The target is the CobE/GbiG C-terminal domain-containing protein from Acetobacteraceae.

Target sequence: MIVGGLGCRLEASPEAMVEVVKQAIATWGLPHCFAVPPFRARHAAVQAVAQFFSLPVRTVDLLALASAQPRCLTHSERARITMGFGSIAEGCALAALGPQGRLLGARLAGEGVTCAFATRAGRVFSR

Starting minibinder: MSKKDLKILKKYIKFFRRNWKAYKKNPSKFLSPDEFAEILANLEYLYAAAAAAAAADEDDSDSEQ

The two are predicted to dock like this:
Amino acid sequence: MIVGGLGCRLEASPEAMVEVVKQAIATWGLPHCFAVPPFRARHAAVQAVAQFFSLPVRTVDLLALASAQPRCLTHSERARITMGFGSIAEGCALAALGPQGRLLGARLAGEGVTCAFATRAGRVFSR
Amino acid sequence: MSKKDLKILKKYIKFFRRNWKAYKKNPSKFLSPDEFAEILANLEYLYAAAAAAAAADEDDSDSEQ
Repeated sequence: MIVGGLGCRLEASPEAMVEVVKQAIATWGLPHCFAVPPFRARHAAVQAVAQFFSLPVRTVDLLALASAQPRCLTHSERARITMGFGSIAEGCALAALGPQGRLLGARLAGEGVTCAFATRAGRVFSR
Repeated sequence: MSKKDLKILKKYIKFFRRNWKAYKKNPSKFLSPDEFAEILANLEYLYAAAAAAAAADEDDSDSEQ
């Protein structure tokens, strides 16, 4: 099971998010679902990704997101200083899979958007 | 839930409480003021639920309310 975590700024464009997810899919394969924080579930960029790829979006609770932060590969200093969470995309992917989740790689970034895929431990073989 | 979960939640709650007034005045491109307030409320809700669960385990009584 592969989960695609998504992060974005308030003004992120739907096109920018679709493009970064295309890059992630080219790198790590097709995810089974996307994962976002509760406050991004209705964002236009997130909705566009769900529609374009015909994949479900799930929300992760904020405790799970917070608990996943030490397991993230990268952190945005600006995001951490501004809203306490330095790794939204990576954190959401890990939070969706629980403690056995492992990142397939560091987040990919576009204009105001980020994307990171994760899978369960022992399934890190990607093509 | 664990005592580690409560510690994590309290850390984030303190961050959001400390920064709320400044954030309302100069919001970032990451969150609106309403989203900032919603995050804080969600964290406080999670903390209260975890604290209640921890108290119930510690008390081990029939009057778990």

Every structure and binding outcome here is a computed prediction, and none has been measured in an experiment.

Does L9F + S28W favor or disfavor complex formation with the target? It is predicted to disfavor it strongly. In the starting design, the binder's L9 sits in the first helix against target L63, while S28, in the loop between the helices, rests on target T82. The variant cannot be placed with confidence. Both substitutions add bulk at existing contacts, so crowding is plausible, though either could be responsible.

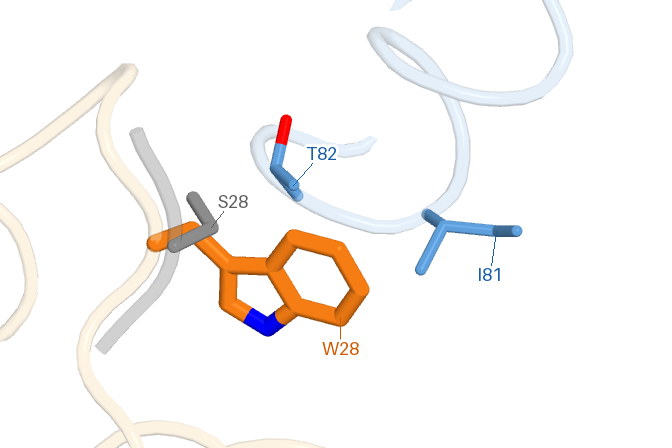
S28W beside target I81 and T82, with the old side chain in gray, the new one in orange and target residues in blue. Throughout, dashed lines are the polar contacts of just the one model drawn; only those that persist from model to model count as bonds in the text.

What's the verdict on L43F + E58S? Neutral, with predicted binding about the same as the starting design's. In the binder's second helix, F43 keeps the leucine's contact with target L62 and also reaches target F85, while position 58 makes no lasting contact either way. Elsewhere, binder Y12 gains a hydrogen bond to the backbone of target G84, but binder F16 loses touch with F85. The gains and the loss may simply cancel, and the starting design remains the current lead.

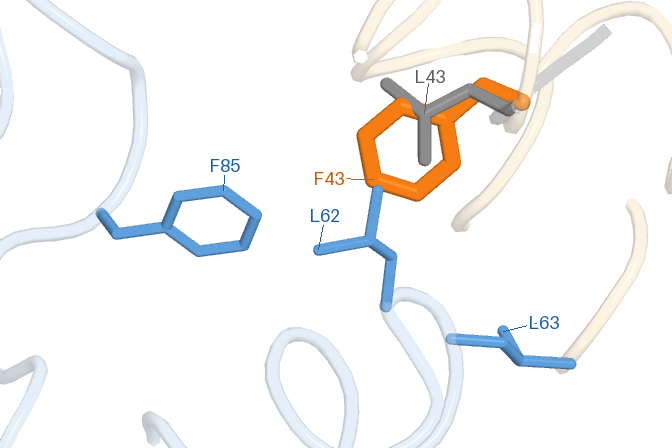
L43F with target L62, L63 and F85.

Does I8L + L31D damage binding to the target? It does, according to the prediction. In the first helix, L8 covers target A66 and S67 just as isoleucine did. The loop changes more: binder L31 lay against target F39 and M83, whereas D31 forms a salt bridge with target R78 and sits near the like charge of target E11. Other contacts rearrange too, with binder F15 slipping off target T82 and M83. The new salt bridge seems a poor exchange for hydrophobic packing.

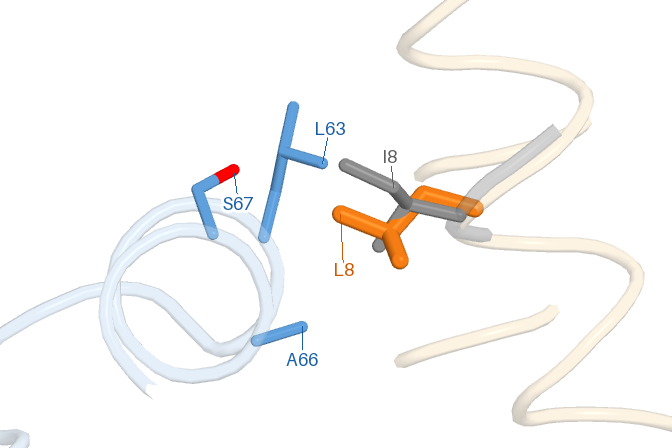
I8L with target L63, A66 and S67.

Does the L31S + L43A variant retain less affinity than the current lead? Yes, its predicted affinity is far lower, and no reliable bound arrangement emerges. Both leucines cover nonpolar parts of the target, L31 at F39 and M83, and L43 at L62. Serine and alanine are much shorter, so the pair probably removes hydrophobic support from the loop and the second helix at once.

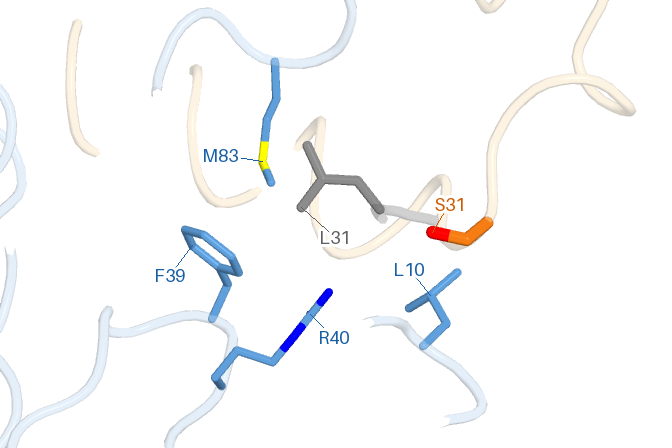
L31S laid onto the earlier design's pose, with target L10, F39, R40 and M83.

Is the Y12F + E35D variant a stronger or weaker binder than the current lead? Weaker in the prediction, with an uncertain position on the target. In the lead, Y12 in the first helix lies against target A66, G84 and F85, and E35 in the second forms a salt bridge with target R40. These substitutions look conservative, but one removes a hydroxyl that can hydrogen bond and the other shortens the reach of a charge. Either loss could matter.

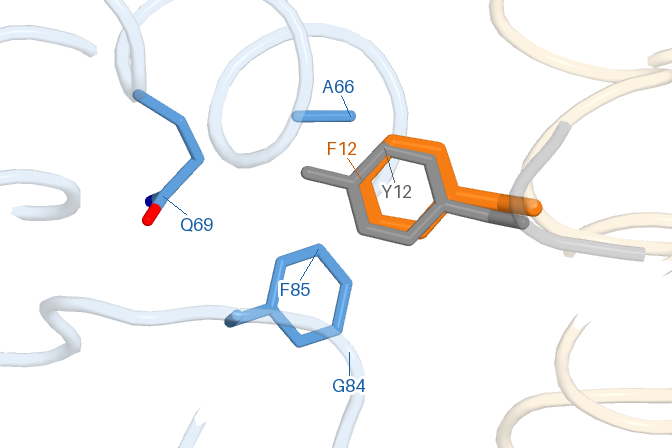
Y12F with target A66, Q69, G84 and F85.

Is the complex favored or disfavored by F16L + F30Y? It is predicted to be heavily disfavored. Binder F16, in the first helix, presses on target M83 and F85. Binder F30 reaches from the loop to target R9, R78, A79, T82 and M83, and hydrogen bonds to R40 through its backbone. The variant has no dependable pose, so this design alone cannot separate the loss of a ring at 16 from the added hydroxyl at 30.

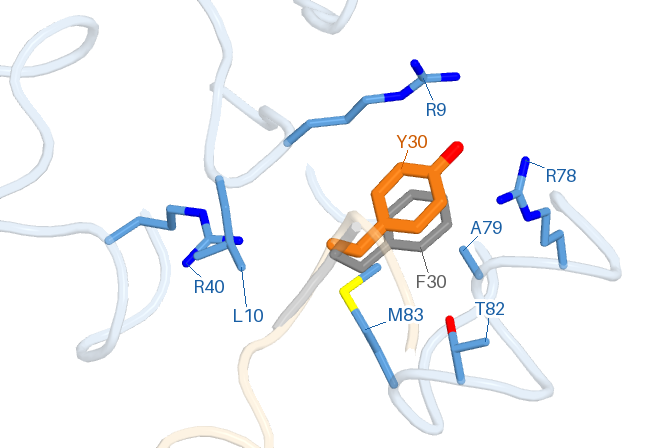
F30Y with target R9, R40, R78, A79, T82 and M83.

How does F15R + L46E fare? Unfavorably, with weaker predicted binding and no clear placement. The ring of binder F15, in the first helix, lies along the target stretch from I81 to G84, while L46 in the second helix only grazes target L62 and L63. Both substitutions put a charge beside largely nonpolar surface. F15 has more packing to lose, which makes it the likelier cause.

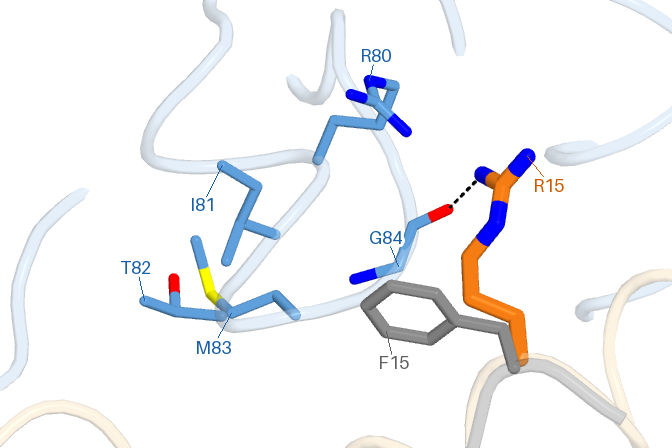
F15R with target R80, I81, T82, M83 and G84.

Is binding harmed by F16Y + N26R? No, predicted binding improves. Binder F16 touched target M83 and F85; Y16 gives up F85 but stays on M83 and hydrogen bonds to its backbone. A tyrosine hydroxyl can satisfy an exposed backbone group while the ring continues to pack, which plausibly explains the gain. Loop position 26 has no stable target contact as asparagine or arginine, although an indirect effect is possible. Both substitutions carry forward into the new lead.

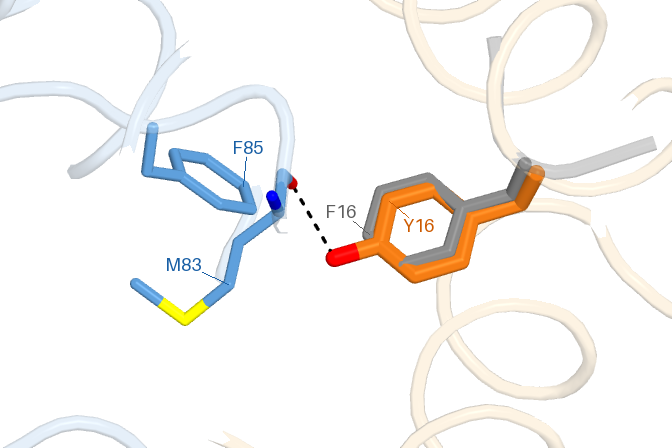
F16Y with target M83 and F85.

Does L31M + E35D leave the binder with less affinity than the current lead? Yes, much less is predicted. Binder M31 still meets target M83 but loses the leucine's contact with target F39, and D35 preserves the salt bridge to target R40. A branched leucine may fill the space between F39 and M83 better than methionine does. Still, the contact change is modest for so large a drop, and E35D has now appeared in two weaker designs, so it may contribute.

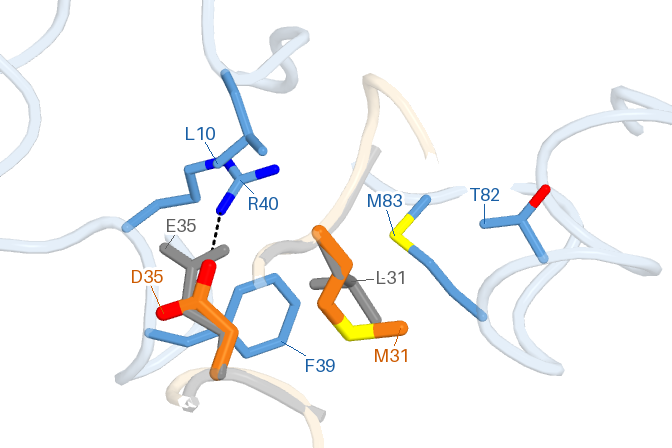
L31M + E35D with target L10, F39, R40, T82 and M83.

Does Y12R + L46F make a stronger or weaker binder? A far weaker one is predicted, without a trustworthy bound structure. Arginine replaces the binder ring that covers target A66, G84 and F85 with a flexible, charged chain, probably a poor match for that surface. The larger phenylalanine at 46, on the fringe of the interface, could also play a part.

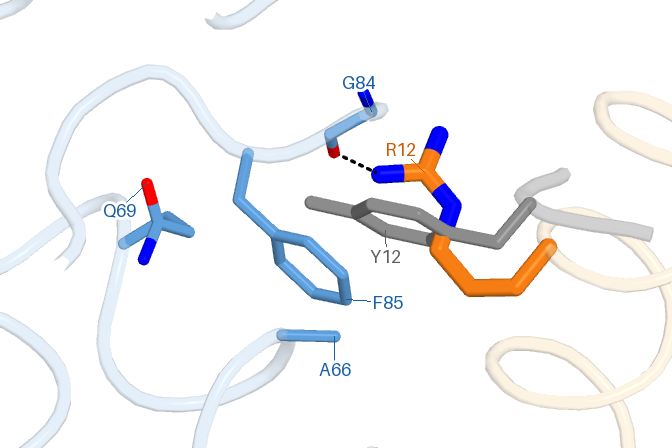
Y12R with target A66, Q69, G84 and F85.

Is complex formation helped or hindered by F30Y + L46T? Neither; the prediction is essentially unchanged, and the lead stays. Binder Y30 reproduces the phenylalanine's packing and its backbone hydrogen bond to target R40. T46 loses the leucine's faint touch on target L62 and L63 at no evident cost. Since tyrosine is tolerated at 30 here, F16L becomes the stronger suspect in the earlier F16L + F30Y design.

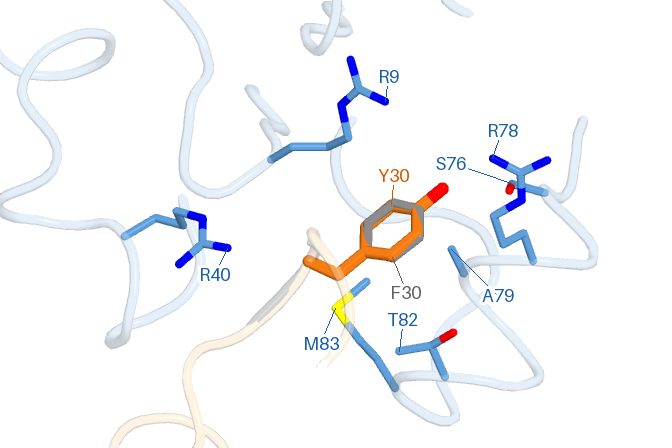
F30Y with target R9, R40, R78, A79, T82 and M83.

What's the verdict on E35Q + I39N? Very favorable, with a large improvement in predicted binding. Both positions lie in the binder's second helix. E35 formed a salt bridge with target R40, whereas Q35 lies against target F39 and hydrogen bonds to its backbone. Binder N39 keeps the isoleucine's contacts with target F39 and L62, while binder N42 drops its contact with L62.

Glutamine's amide can donate a hydrogen bond, which a charged glutamate cannot, and this may fix the helix more precisely than an exposed salt bridge. The contacts do not show what asparagine adds, and neither substitution is tested alone. Both become part of the current lead.

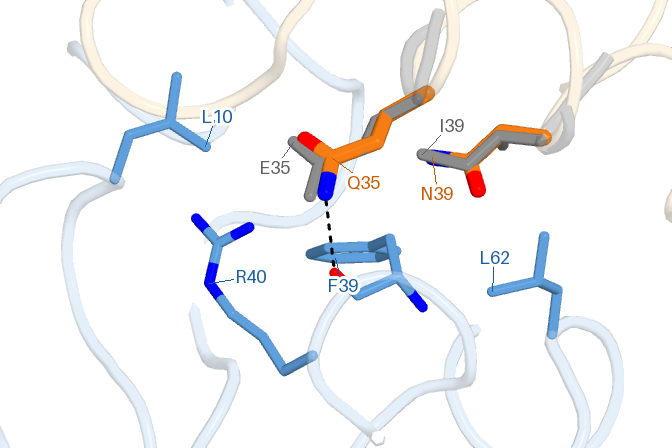
E35Q + I39N with target L10, F39, R40 and L62.

Does binding suffer with Y12M + L43F? It does, in the prediction. Binder M12 still touches target G84 and F85 but no longer covers A66. F43 again adds target F85 to its contact with L62, and binder F30 picks up target T82. Because L43F was part of a neutral design earlier, the loss of the tyrosine at 12 is the more likely cause.

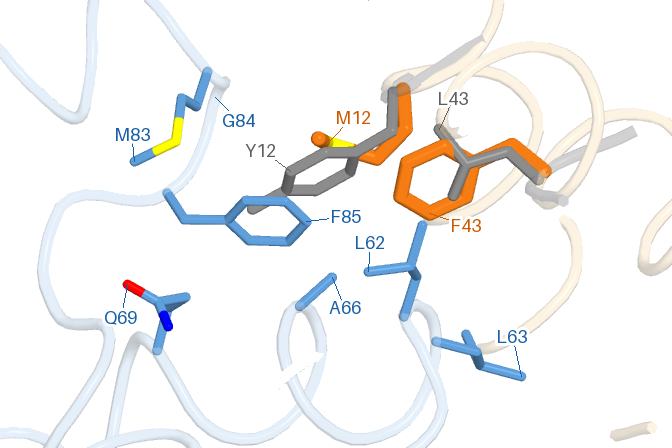
Y12M + L43F with target L62, A66, G84 and F85.

Does the K4R + F30Y variant hold less affinity than the current lead? No, its predicted affinity is about equal, and the lead is kept. Binder position 4, in the first helix, makes no persistent target contact with either basic side chain. Y30 sits on target R78, A79 and M83 as F30 does, with the same backbone hydrogen bond to R40. The hydroxyl appears to fit without adding anything useful.

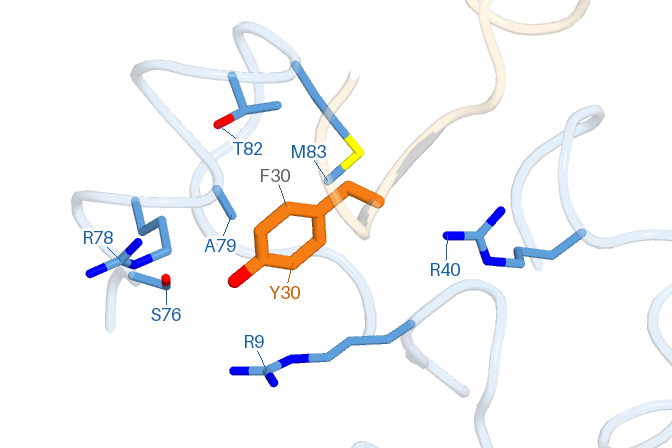
F30Y with target R40, R78, A79 and M83.

Is Y12N + F30M stronger or weaker than the current lead? Much weaker by prediction, and its placement is unresolved. The binder loses one ring over target A66, G84 and F85, and another against target R78, A79 and M83. Small, polar asparagine and flexible methionine probably cannot supply the same broad packing surfaces, though their shares of the loss are unknown.

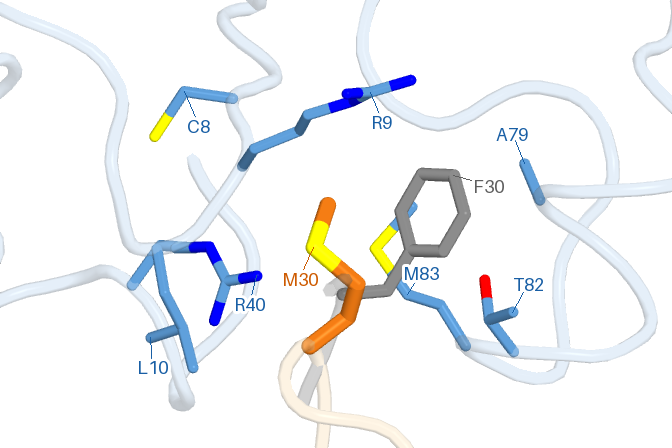
F30M with target R9, R40, A79, T82 and M83.

Does F15Q + Y16W favor or disfavor the complex? It is predicted to disfavor it sharply, leaving no convincing pose. Glutamine removes the binder ring lying along target I81 to G84. Next door, tryptophan is bulkier than tyrosine and lacks the hydroxyl suited to the backbone of target M83. Together they probably disrupt the first helix's hold on this stretch.

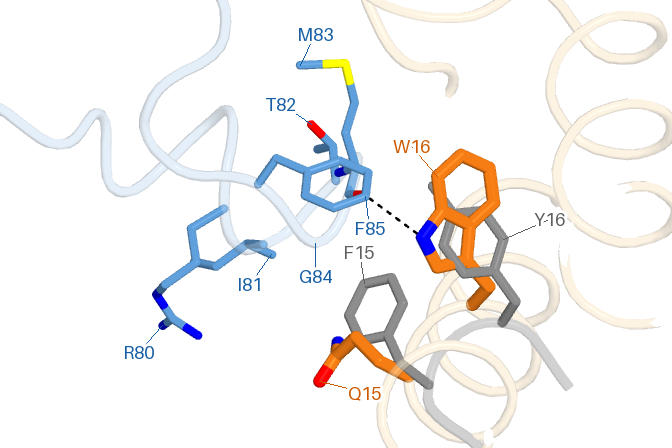
F15Q + Y16W with target I81, T82, M83, G84 and F85.

How does Y12M + F30Y turn out? Very unfavorably, with far weaker predicted binding and no well-defined complex. F30Y has twice appeared in neutral designs, while every design that replaces binder Y12 has lost ground. That points to the missing ring over target A66, G84 and F85, although the contacts do not explain why this drop exceeds the one for Y12M + L43F.

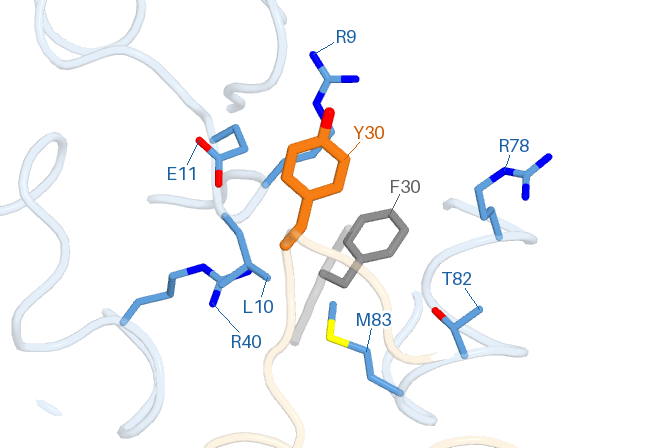
F30Y laid onto the earlier design's pose, with target R9, R40, R78, T82 and M83.

Does I13V + K29E damage binding? It doesn't; predicted binding improves. In the binder's loop, K29 placed a positive charge close to target R9. E29 keeps the backbone-to-backbone hydrogen bond with target L10, nestles against R9 and R78, and forms a salt bridge with R78. Turning repulsion into attraction is the likely benefit. Position 13, in the first helix, has no consistent target contact before or after, though its effect is not tested separately. Both substitutions are kept.

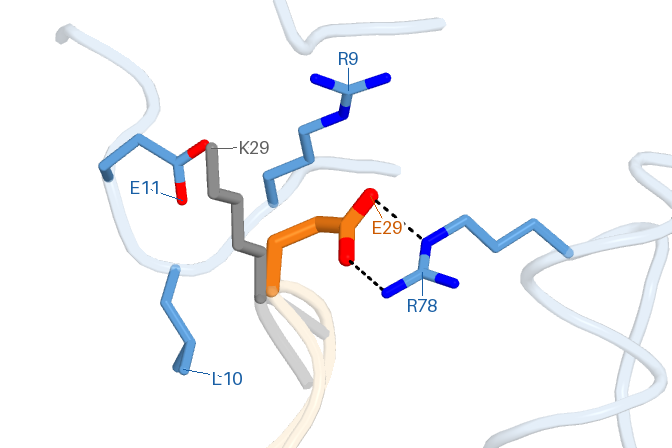
K29E with target R9, L10, E11 and R78.

This design is the best overall, carrying I13V + F16Y + N26R + K29E + E35Q + I39N. It has a confidently modelled interface and is predicted to bind far better than the starting design.

Final sequence: MSKKDLKILKKYVKFYRRNWKAYKKRPSEFLSPDQFAENLANLEYLYAAAAAAAAADEDDSDSEQ

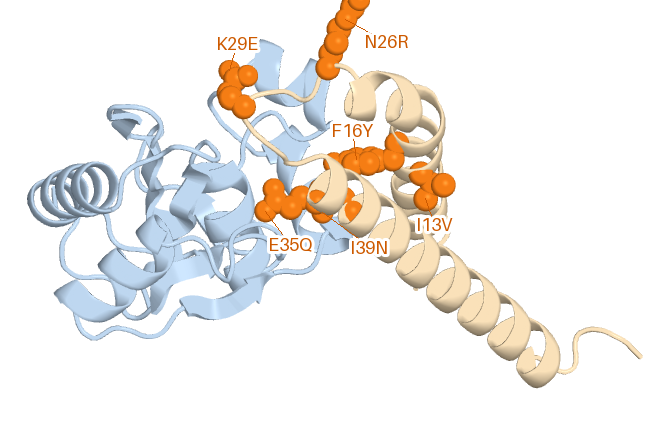
The whole final complex, with the target in pale blue, the binder in pale orange and side chains that differ from the start as orange spheres.

The predictions favor a binder that lays aromatic rings along the target's I81 to F85 stretch and hydrogen bonds to its backbone. In the first helix, that means F15 for packing, with Y12 and Y16 bonding to target G84 and M83, while I8 and L9 cover the surface around target L63. In the loop, they favor an acidic residue at 29 facing target R9 and R78, phenylalanine or tyrosine at 30, and leucine at 31 against target F39 and M83. In the second helix, they favor the neutral amides Q35 and N39 together beside target F39, with leucine or phenylalanine at 43 on target L62.

Since the substitutions come in pairs, the cautions are inferences. The predictions argue against replacing Y12, removing the rings at 15, 16 or 30, exchanging L31, shortening 35 to aspartate, adding bulk at 9 and 28 together, or leaving a positive charge beside the target's arginines.